Engineer: The target is a bacterial DUF4258 domain-containing protein, or possibly one domain of it: MSRSDRMITTTEIETVVMTGELIESYPEDVRGQSCLMLGFGENSRPIHVVCAPKDEYLAIITAYLPDPSKWSSNFRRRR

The starting binder is an antibody Fv: VH: EVQLQQSGAELVKPGASVKLSCTASGFFIVFYAIHWVKQRPEQGLEWIGRILSGFNQIRYDPKFQGKATITADTSSNSAYLQVSSLTSEDTAVYYCARFISEVDLNSYWGQGTSVTVSS VL: DIQMTQTTSSLSASLGDRVTISCRASQDIDNDVNWYQQKPDGTVKLLIYYASNLASGVPSRFSGSGSGTDYSLTISNLEQEDVATYFCQQEYNDPLTFGGGTKLEIK

Folding the sequences together gives this model.
């Protein structure tokens, strides 16, 4: 399933970060700390956002529509 | 336009606490660190700490741990500095700021909040 | 902690002059130094970042230089609006620290 066919808007990413749920933490990644957030965008579509802290800002590493074959029905757990 | 608006001047008694606010416009504080800086009369600037609220990450200068508490409320787009157990050494102007980074090559400072501790 | 030292606490110069303000770090900070202007009303503005880069909207008569432990801010062709206190600041390591400031007056 290709994420390139579904544009996730800046507004949706902001909403996920501001009001979403932290579902995974990656405290010891080689590239530093990051986390996975879950929220919902237009038409209640599920959105995952990976964030990493920098000294001055929160970097958005990636955002995607979670693959329902790889994630639980509520998109909180890996299958 | 990026702005940081700080709460008004405070006149407080020794031993009390004060909570200062810093409200951002033109950006969301969840995405940017907000720093607090103290300036006493005849003294330079002292960095108190910063908060990156989108990651719940707070860093303090050790000199201010236990004295200062930095918090944020993303729903009001505001950061806060609480200074406890006030003494005359806490009389200062307190600034909030968003510092330069590779994603914005400028720095933005609030107007400062004057706190006067007097018996 | 990295100490930032501005040995000159005040400086008096004439309109049109060129002045240089020095800042010394207690260790090598790899050019990770900013310069700020604080006007008499308390307004703070970034002038120079990463030792020598001019911040957005800052007149080109401001420039920064230095490396290692020794850094400088130069103001050419002084104008009345340059009356302010100037601070260096390191961002190499937490805790972030500022120089003691240099107050510039126009005689």
């Amino acid at each position: 399933m290709s994420r390139s066919d579904r544009m996730i808007t800046t507004t949706e990413i902001e909403t996920v970060v501001m009001t979403g749920e932290l579902i995974e933490s990656y405290p010891e990644d080689v590239r530093g700390q990051s986390c996975l957030m879950l929220g919902f965008g237009e038409n209640s579509r599920p959105i995952h956002v990976v964030c990493a802290p920098k000294d001055e800002y929160l970097a958005i590493i990636t955002a995607y529509l979670p693959d329902p074959s790889k994630w639980s029905s509520n998109f909180r757990r890996r299958r | 336009e990026v702005q940081l608006q700080q709460s008004g001047a405070e006149l407080v008694k020794p031993g009390a606490s004060v909570k200062l606010s810093c409200t951002a416009s033109g950006f969301f504080i969840v995405f940017y660190a907000i720093h607090w800086v103290k300036q006493r009369p005849e003294q330079g600037l002292e960095w108190i700490g910063r908060i990156l609220s989108g990651f719940n990450q707070i860093r303090y200068d050790p000199k201010f741990q236990g004295k200062a508490t930095i918090t944020a409320d993303t729903s009001s787009n505001s950061a806060y500095l609480q200074v406890s157990s006030l003494t005359s050494e806490d009389t200062a102007v307190y600034y909030c700021a968003r510092f330069i980074s590779e994603v914005d090559l400028n720095s933005y400072w609030g107007q400062g909040t004057s706190v006067t501790v007097s018996s | 902690d990295i100490q930032m030292t501005q040995t000159t606490s005040s400086l008096s110069a004439s309109l049109g002059d060129r002045v240089t303000i020095s800042c010394r770090a207690s260790q090598d900070i790899d050019n990770d130094v900013n310069w700020y202007q604080q006007k008499p009303d308390g307004t703070v503005k970034l002038l120079i970042y990463y030792a020598s880069n001019l911040a957005s909207g800052v007149p080109s008569r401001f420039s920064g230089s230095g490396s290692g432990t020794d850094y400088s801010l130069t103001i050419s062709n002084l104008e009345q609006e340059d009356v302010a206190t100037y601070f260096c600041q390191q961002e190499y390591n937490d805790p972030l620290t500022f120089g003691g400031g240099t107050k510039l007056e126009i005689k």

Where does it sit?

Analyst: Across a helix carrying target E14, V17 and M18, nearby strands, and a loop including D55, E56 and Y57. Numbering runs sequentially along each chain, including the heavy (HC) and light (LC) chains. Every structure and outcome here is computed, not measured.

Engineer: Should HC F31V + HC S101M be considered a predicted gain-of-binding variant?

Analyst: No, predicted binding falls sharply. HC F31 in CDR-H1 rests against target E14 and V17, and HC S101 in CDR-H3 against E56 and Y57. Valine may be too small or methionine too long, but the variant has no reliable pose to distinguish these. The start remains the working design.

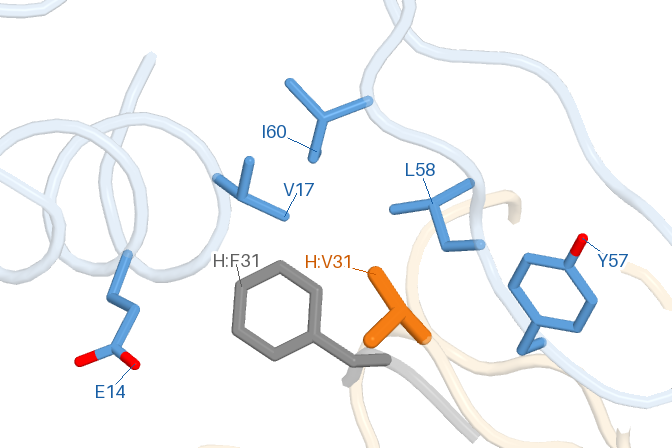
HC F31V overlaid on the earlier pose near target E14, V17 and L58, with the old side chain gray, the new orange and target residues blue. Here and below, any dashes link polar atoms that lie close in one sampled model; the text goes by what most predictions agree on, which may be fewer bonds.

Engineer: What's the predicted effect of HC V103I?

Analyst: Neutral. Both side chains meet target Y57 from CDR-H3, and the extra carbon finds no new partner. Valine stays.

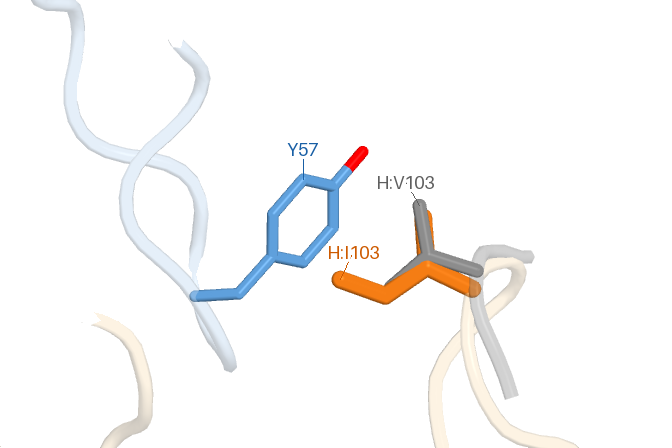
HC V103I beside target Y57.

Engineer: Is the binder predicted to be improved by HC F55R + HC F99I?

Analyst: It appears not; modelled binding is far worse, with no dependable pose. HC F55 in CDR-H2 lies against target Q33, S34, C35, P53 and L58, while HC F99 only grazes E56. A charge could suit that largely nonpolar patch poorly, though neither mutation is isolated. Both are dropped.

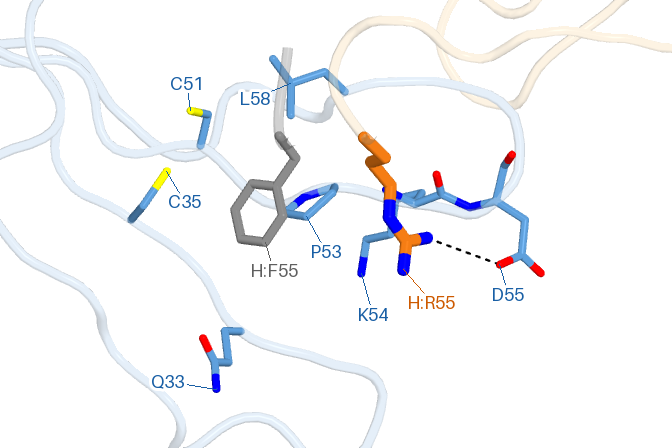
HC F55R near target Q33, C35, P53 and L58.

Engineer: Going by the predictions, is HC G54F something I'd regret ordering?

Analyst: No, it improves predicted binding and joins the working design. This CDR-H2 glycine hardly reaches target L58, whereas phenylalanine contacts V17, C35, M37 and L58, apparently filling a vacant hydrophobic patch. HC V30 loses target V17, but HC F31 gains M18, HC F55 gains C51, and HC R50 settles against D55.

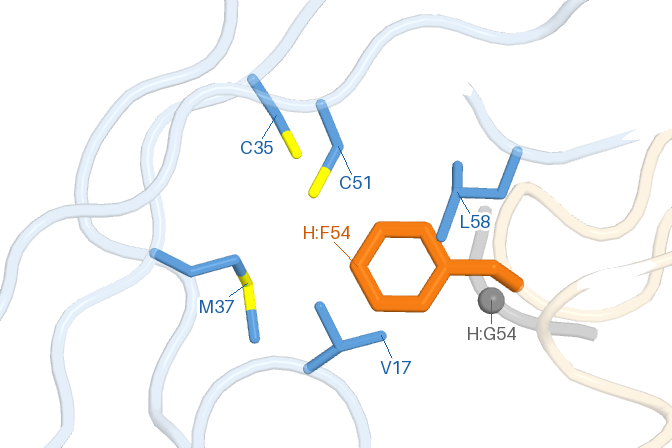
HC G54F among target V17, C35, M37 and L58.

Engineer: Does HC Q57N count as a predicted gain of binding?

Analyst: No, predicted binding is neutral. The shorter CDR-H2 amide loses its hydrogen bond to target Q33 and most of its contact with P53. Small shifts nearby, including HC V30 regaining target V17, may compensate. Glutamine stays.

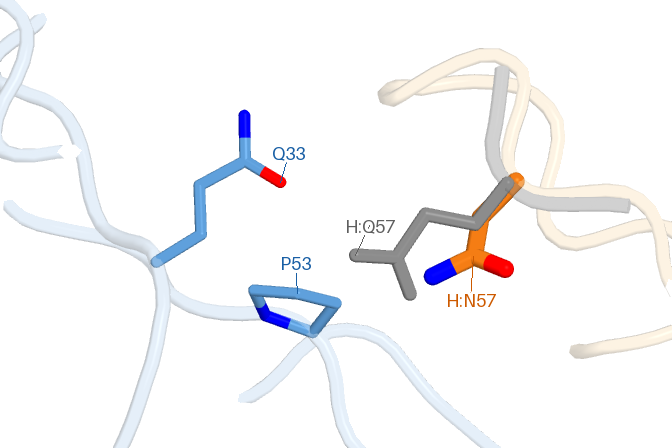
HC Q57N beside target Q33 and P53.

Engineer: How is HC F54L + HC F99D expected to affect binding?

Analyst: Negatively, and strongly so. Leucine could cover less of the patch around target V17 and M37, and aspartate puts a negative charge near target E56. With no trustworthy pose, either explanation is conjecture. Neither mutation is kept.

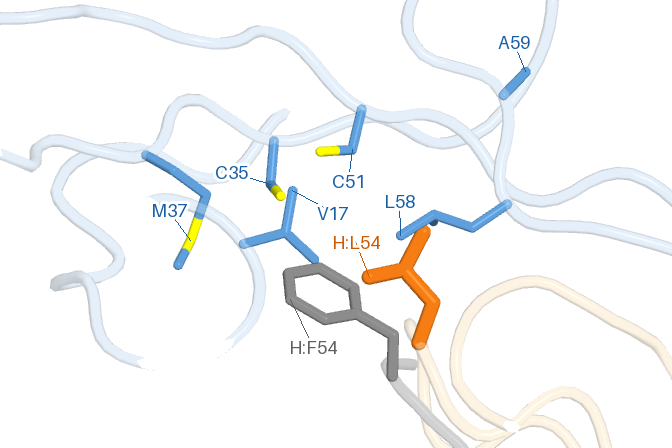
HC F54L overlaid on the earlier pose near target V17, C35, M37 and L58.

Engineer: Does HC R50Y improve the binder in the predictions?

Analyst: It appears not; predicted binding worsens greatly and the pose becomes uncertain. HC R50 in CDR-H2 forms a salt bridge with target D55 and hydrogen-bonds to its backbone. Tyrosine cannot supply that charge, which probably explains the loss. Arginine stays.

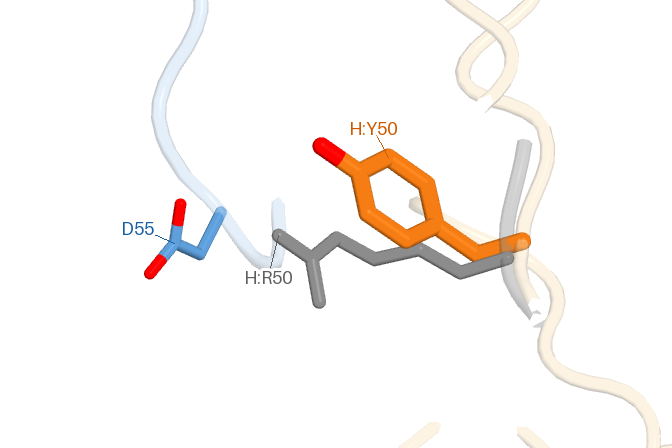
HC R50Y overlaid on the earlier pose beside target D55.

Engineer: Would I regret ordering HC A33S?

Analyst: Not really; predicted binding is essentially unchanged. Serine preserves this CDR-H1 position's contact and backbone hydrogen bond with target E56, and adds a hydrogen bond to the D55 backbone. That may only repay the cost of taking a hydroxyl out of water. Alanine stays.

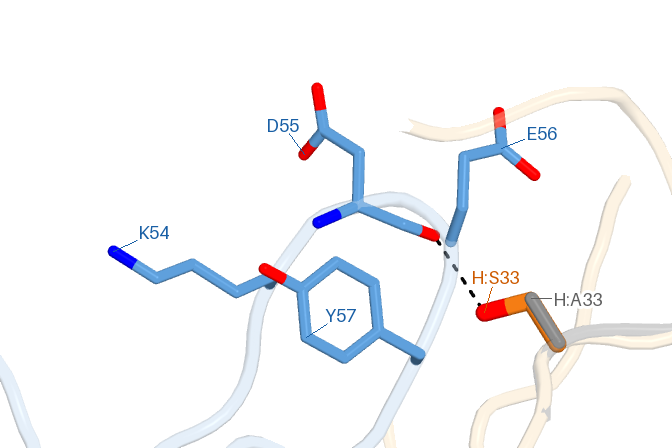
HC A33S beside target D55 and E56.

Engineer: Should HC F31W + HC F54L be considered a predicted gain?

Analyst: No, it loses much of its predicted binding. Tryptophan keeps target E14, V17 and the backbone hydrogen bond with L58, but trades M18 for I60. Leucine holds target M37 and L58 while losing V17 and C35. Poorer hydrophobic coverage is plausible, though the mutations' shares are unknown. Both phenylalanines stay.

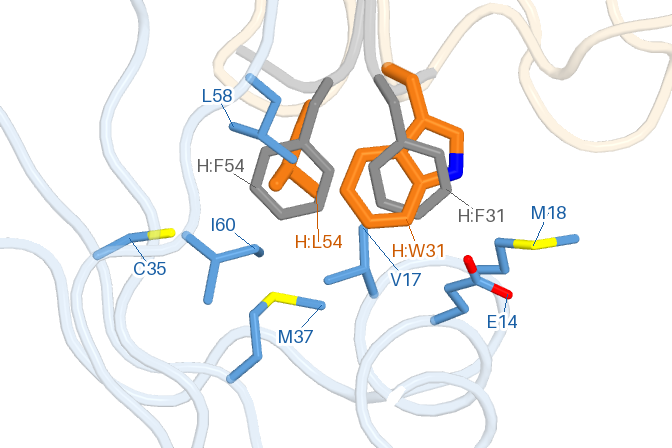
HC F31W + HC F54L near target V17, M18, M37, L58 and I60.

Engineer: What's the computed effect of HC V30I?

Analyst: Neutral. Valine in CDR-H1 skims target M18 and L58. Isoleucine meets M18 more fully, apparently too small a change to matter, and is not adopted.

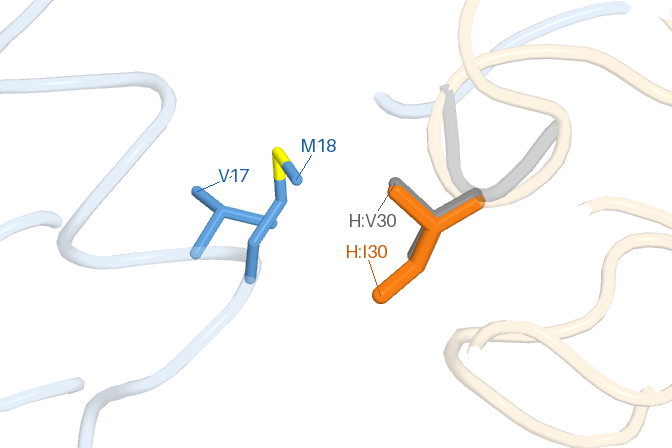
HC V30I beside target V17 and M18.

Engineer: Is modelled binding improved by HC E102S?

Analyst: It appears not; it is far worse, and the binder cannot be placed reliably. HC E102 in CDR-H3 lies against target Y57 and hydrogen-bonds to it. Serine probably lacks the reach or the carboxylate needed there. Glutamate stays.

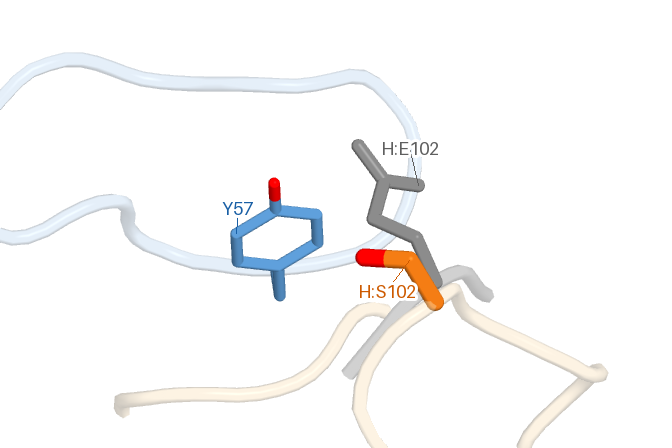
HC E102S overlaid on the earlier pose beside target Y57.

Engineer: Is HC F31W + HC V103Y an order I'd regret, binding-wise?

Analyst: Probably; predicted binding gets much worse. Larger side chains might crowd HC F31's place against the target helix or HC V103's beside target Y57, but no credible pose shows which. Neither is carried forward.

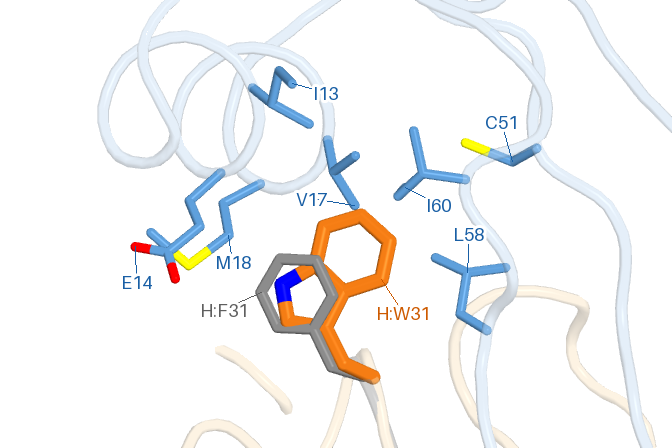
HC F31W overlaid on the earlier pose near target E14, V17, M18 and L58.

Engineer: Is HC F28W a gain-of-binding variant in the predictions?

Analyst: No, it is predicted to be neutral. Either ring touches target M18 from CDR-H1, and HC V30 regains target V17. There seems to be room for bulk but little reward, so phenylalanine stays.

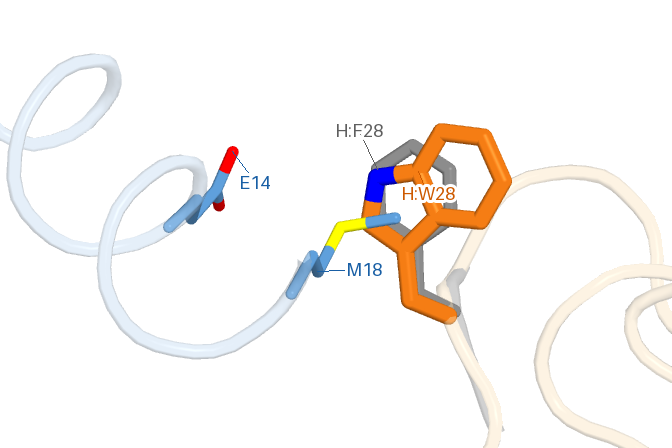
HC F28W near target E14 and M18.

Engineer: A verdict on the predicted effect of HC F31N + HC S101H?

Analyst: Negative, by a wide margin. Asparagine puts a polar group where HC F31 meets target V17, M18 and L58, and histidine adds bulk beside target E56 and Y57. Either could hurt, and the pose is too uncertain to say. Both are discarded.

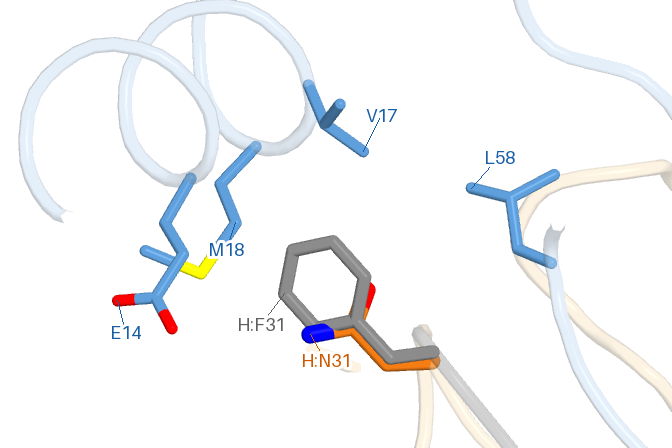
HC F31N overlaid on the earlier pose near target E14, V17, M18 and L58.

Engineer: Is the binder expected to be improved by HC E102D?

Analyst: It appears not; predicted binding hardly changes. Aspartate keeps the contact and hydrogen bond with target Y57, though HC R50 sits less snugly against target D55. Set beside the serine trial, this suggests the carboxylate matters more than its exact reach. Glutamate stays.

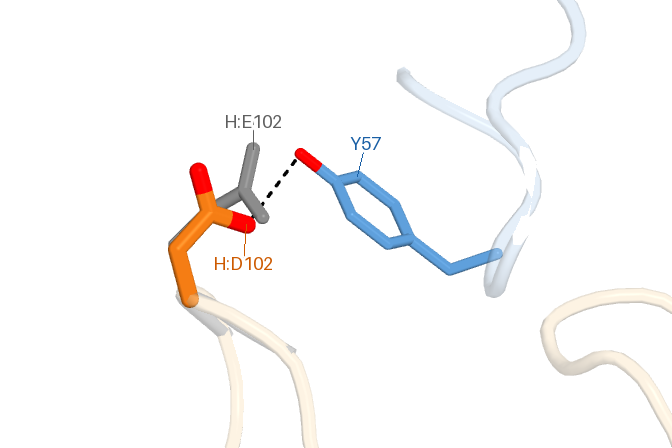
HC E102D beside target Y57.

Engineer: Would I regret ordering HC V103I + LC E91K?

Analyst: No, predicted binding improves, and both enter the working design. Isoleucine touches target Y57 as valine does. In CDR-L3, LC E91 places a like charge near target E56, and lysine turns that into a salt bridge. Since HC V103I alone is neutral on the starting design, lysine is the likelier cause, although it has no trial of its own.

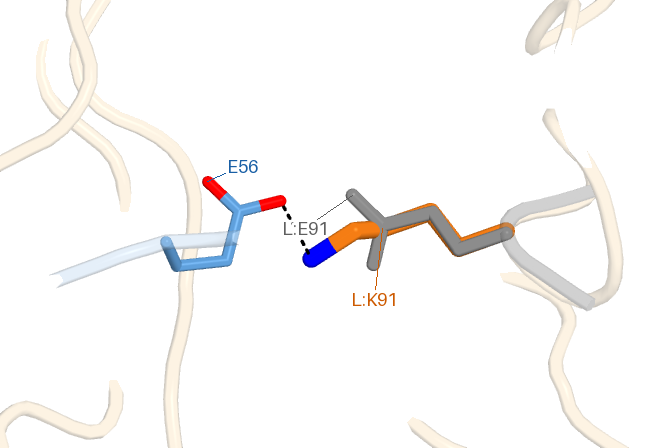
LC E91K beside target E56.

Engineer: Should HC A33S + HC Q57N be considered a predicted gain-of-binding variant?

Analyst: No, it loses predicted binding, so neither is kept. Serine again adds a hydrogen bond to the target D55 backbone, while asparagine gives up the one to Q33 and only brushes P53. HC L52 gains target L58. Each mutation is neutral alone on the previous working design, and the contacts don't clearly explain the drop here.

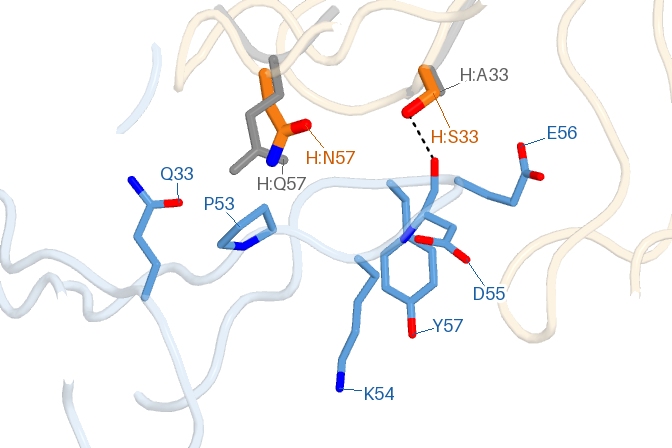
HC A33S + HC Q57N near target Q33, P53, D55 and E56.

Engineer: Which design comes out best overall?

Analyst: The one carrying HC G54F + HC V103I + LC E91K, predicted to bind far better than the start, with moderate confidence in its interface: VH: EVQLQQSGAELVKPGASVKLSCTASGFFIVFYAIHWVKQRPEQGLEWIGRILSFFNQIRYDPKFQGKATITADTSSNSAYLQVSSLTSEDTAVYYCARFISEIDLNSYWGQGTSVTVSS VL: DIQMTQTTSSLSASLGDRVTISCRASQDIDNDVNWYQQKPDGTVKLLIYYASNLASGVPSRFSGSGSGTDYSLTISNLEQEDVATYFCQQKYNDPLTFGGGTKLEIK

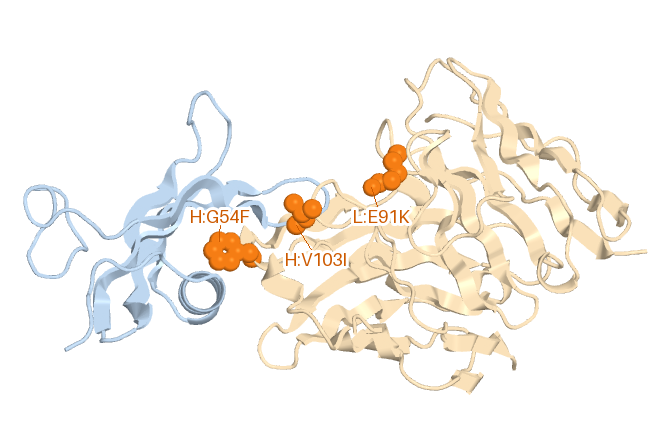
The final complex, with the target pale blue, the binder pale orange and side chains that differ from the start as orange spheres.

Engineer: What does this target want from a binder?

Analyst: The predictions favor aromatic cover for its hydrophobic surface and complementary charge for its acidic loop. HC F54 fills the patch at target V17, C35, M37 and L58, flanked by HC F31 on the helix and HC F55 toward P53. HC R50 and LC K91 offer positive charges to target D55 and E56, and a carboxylate at HC 102 suits target Y57. HC A33 and HC H35 also hydrogen-bond to target E56, through backbone at the former.

Conservative swaps at HC 28, 30 and 103 make little predicted difference. The predictions argue against removing the charge at HC 50 or 102, leaving an acid at LC 91, or combining HC A33S + HC Q57N. Replacing HC F31, F54 or F55 also looks risky, though that evidence comes entirely from paired mutations.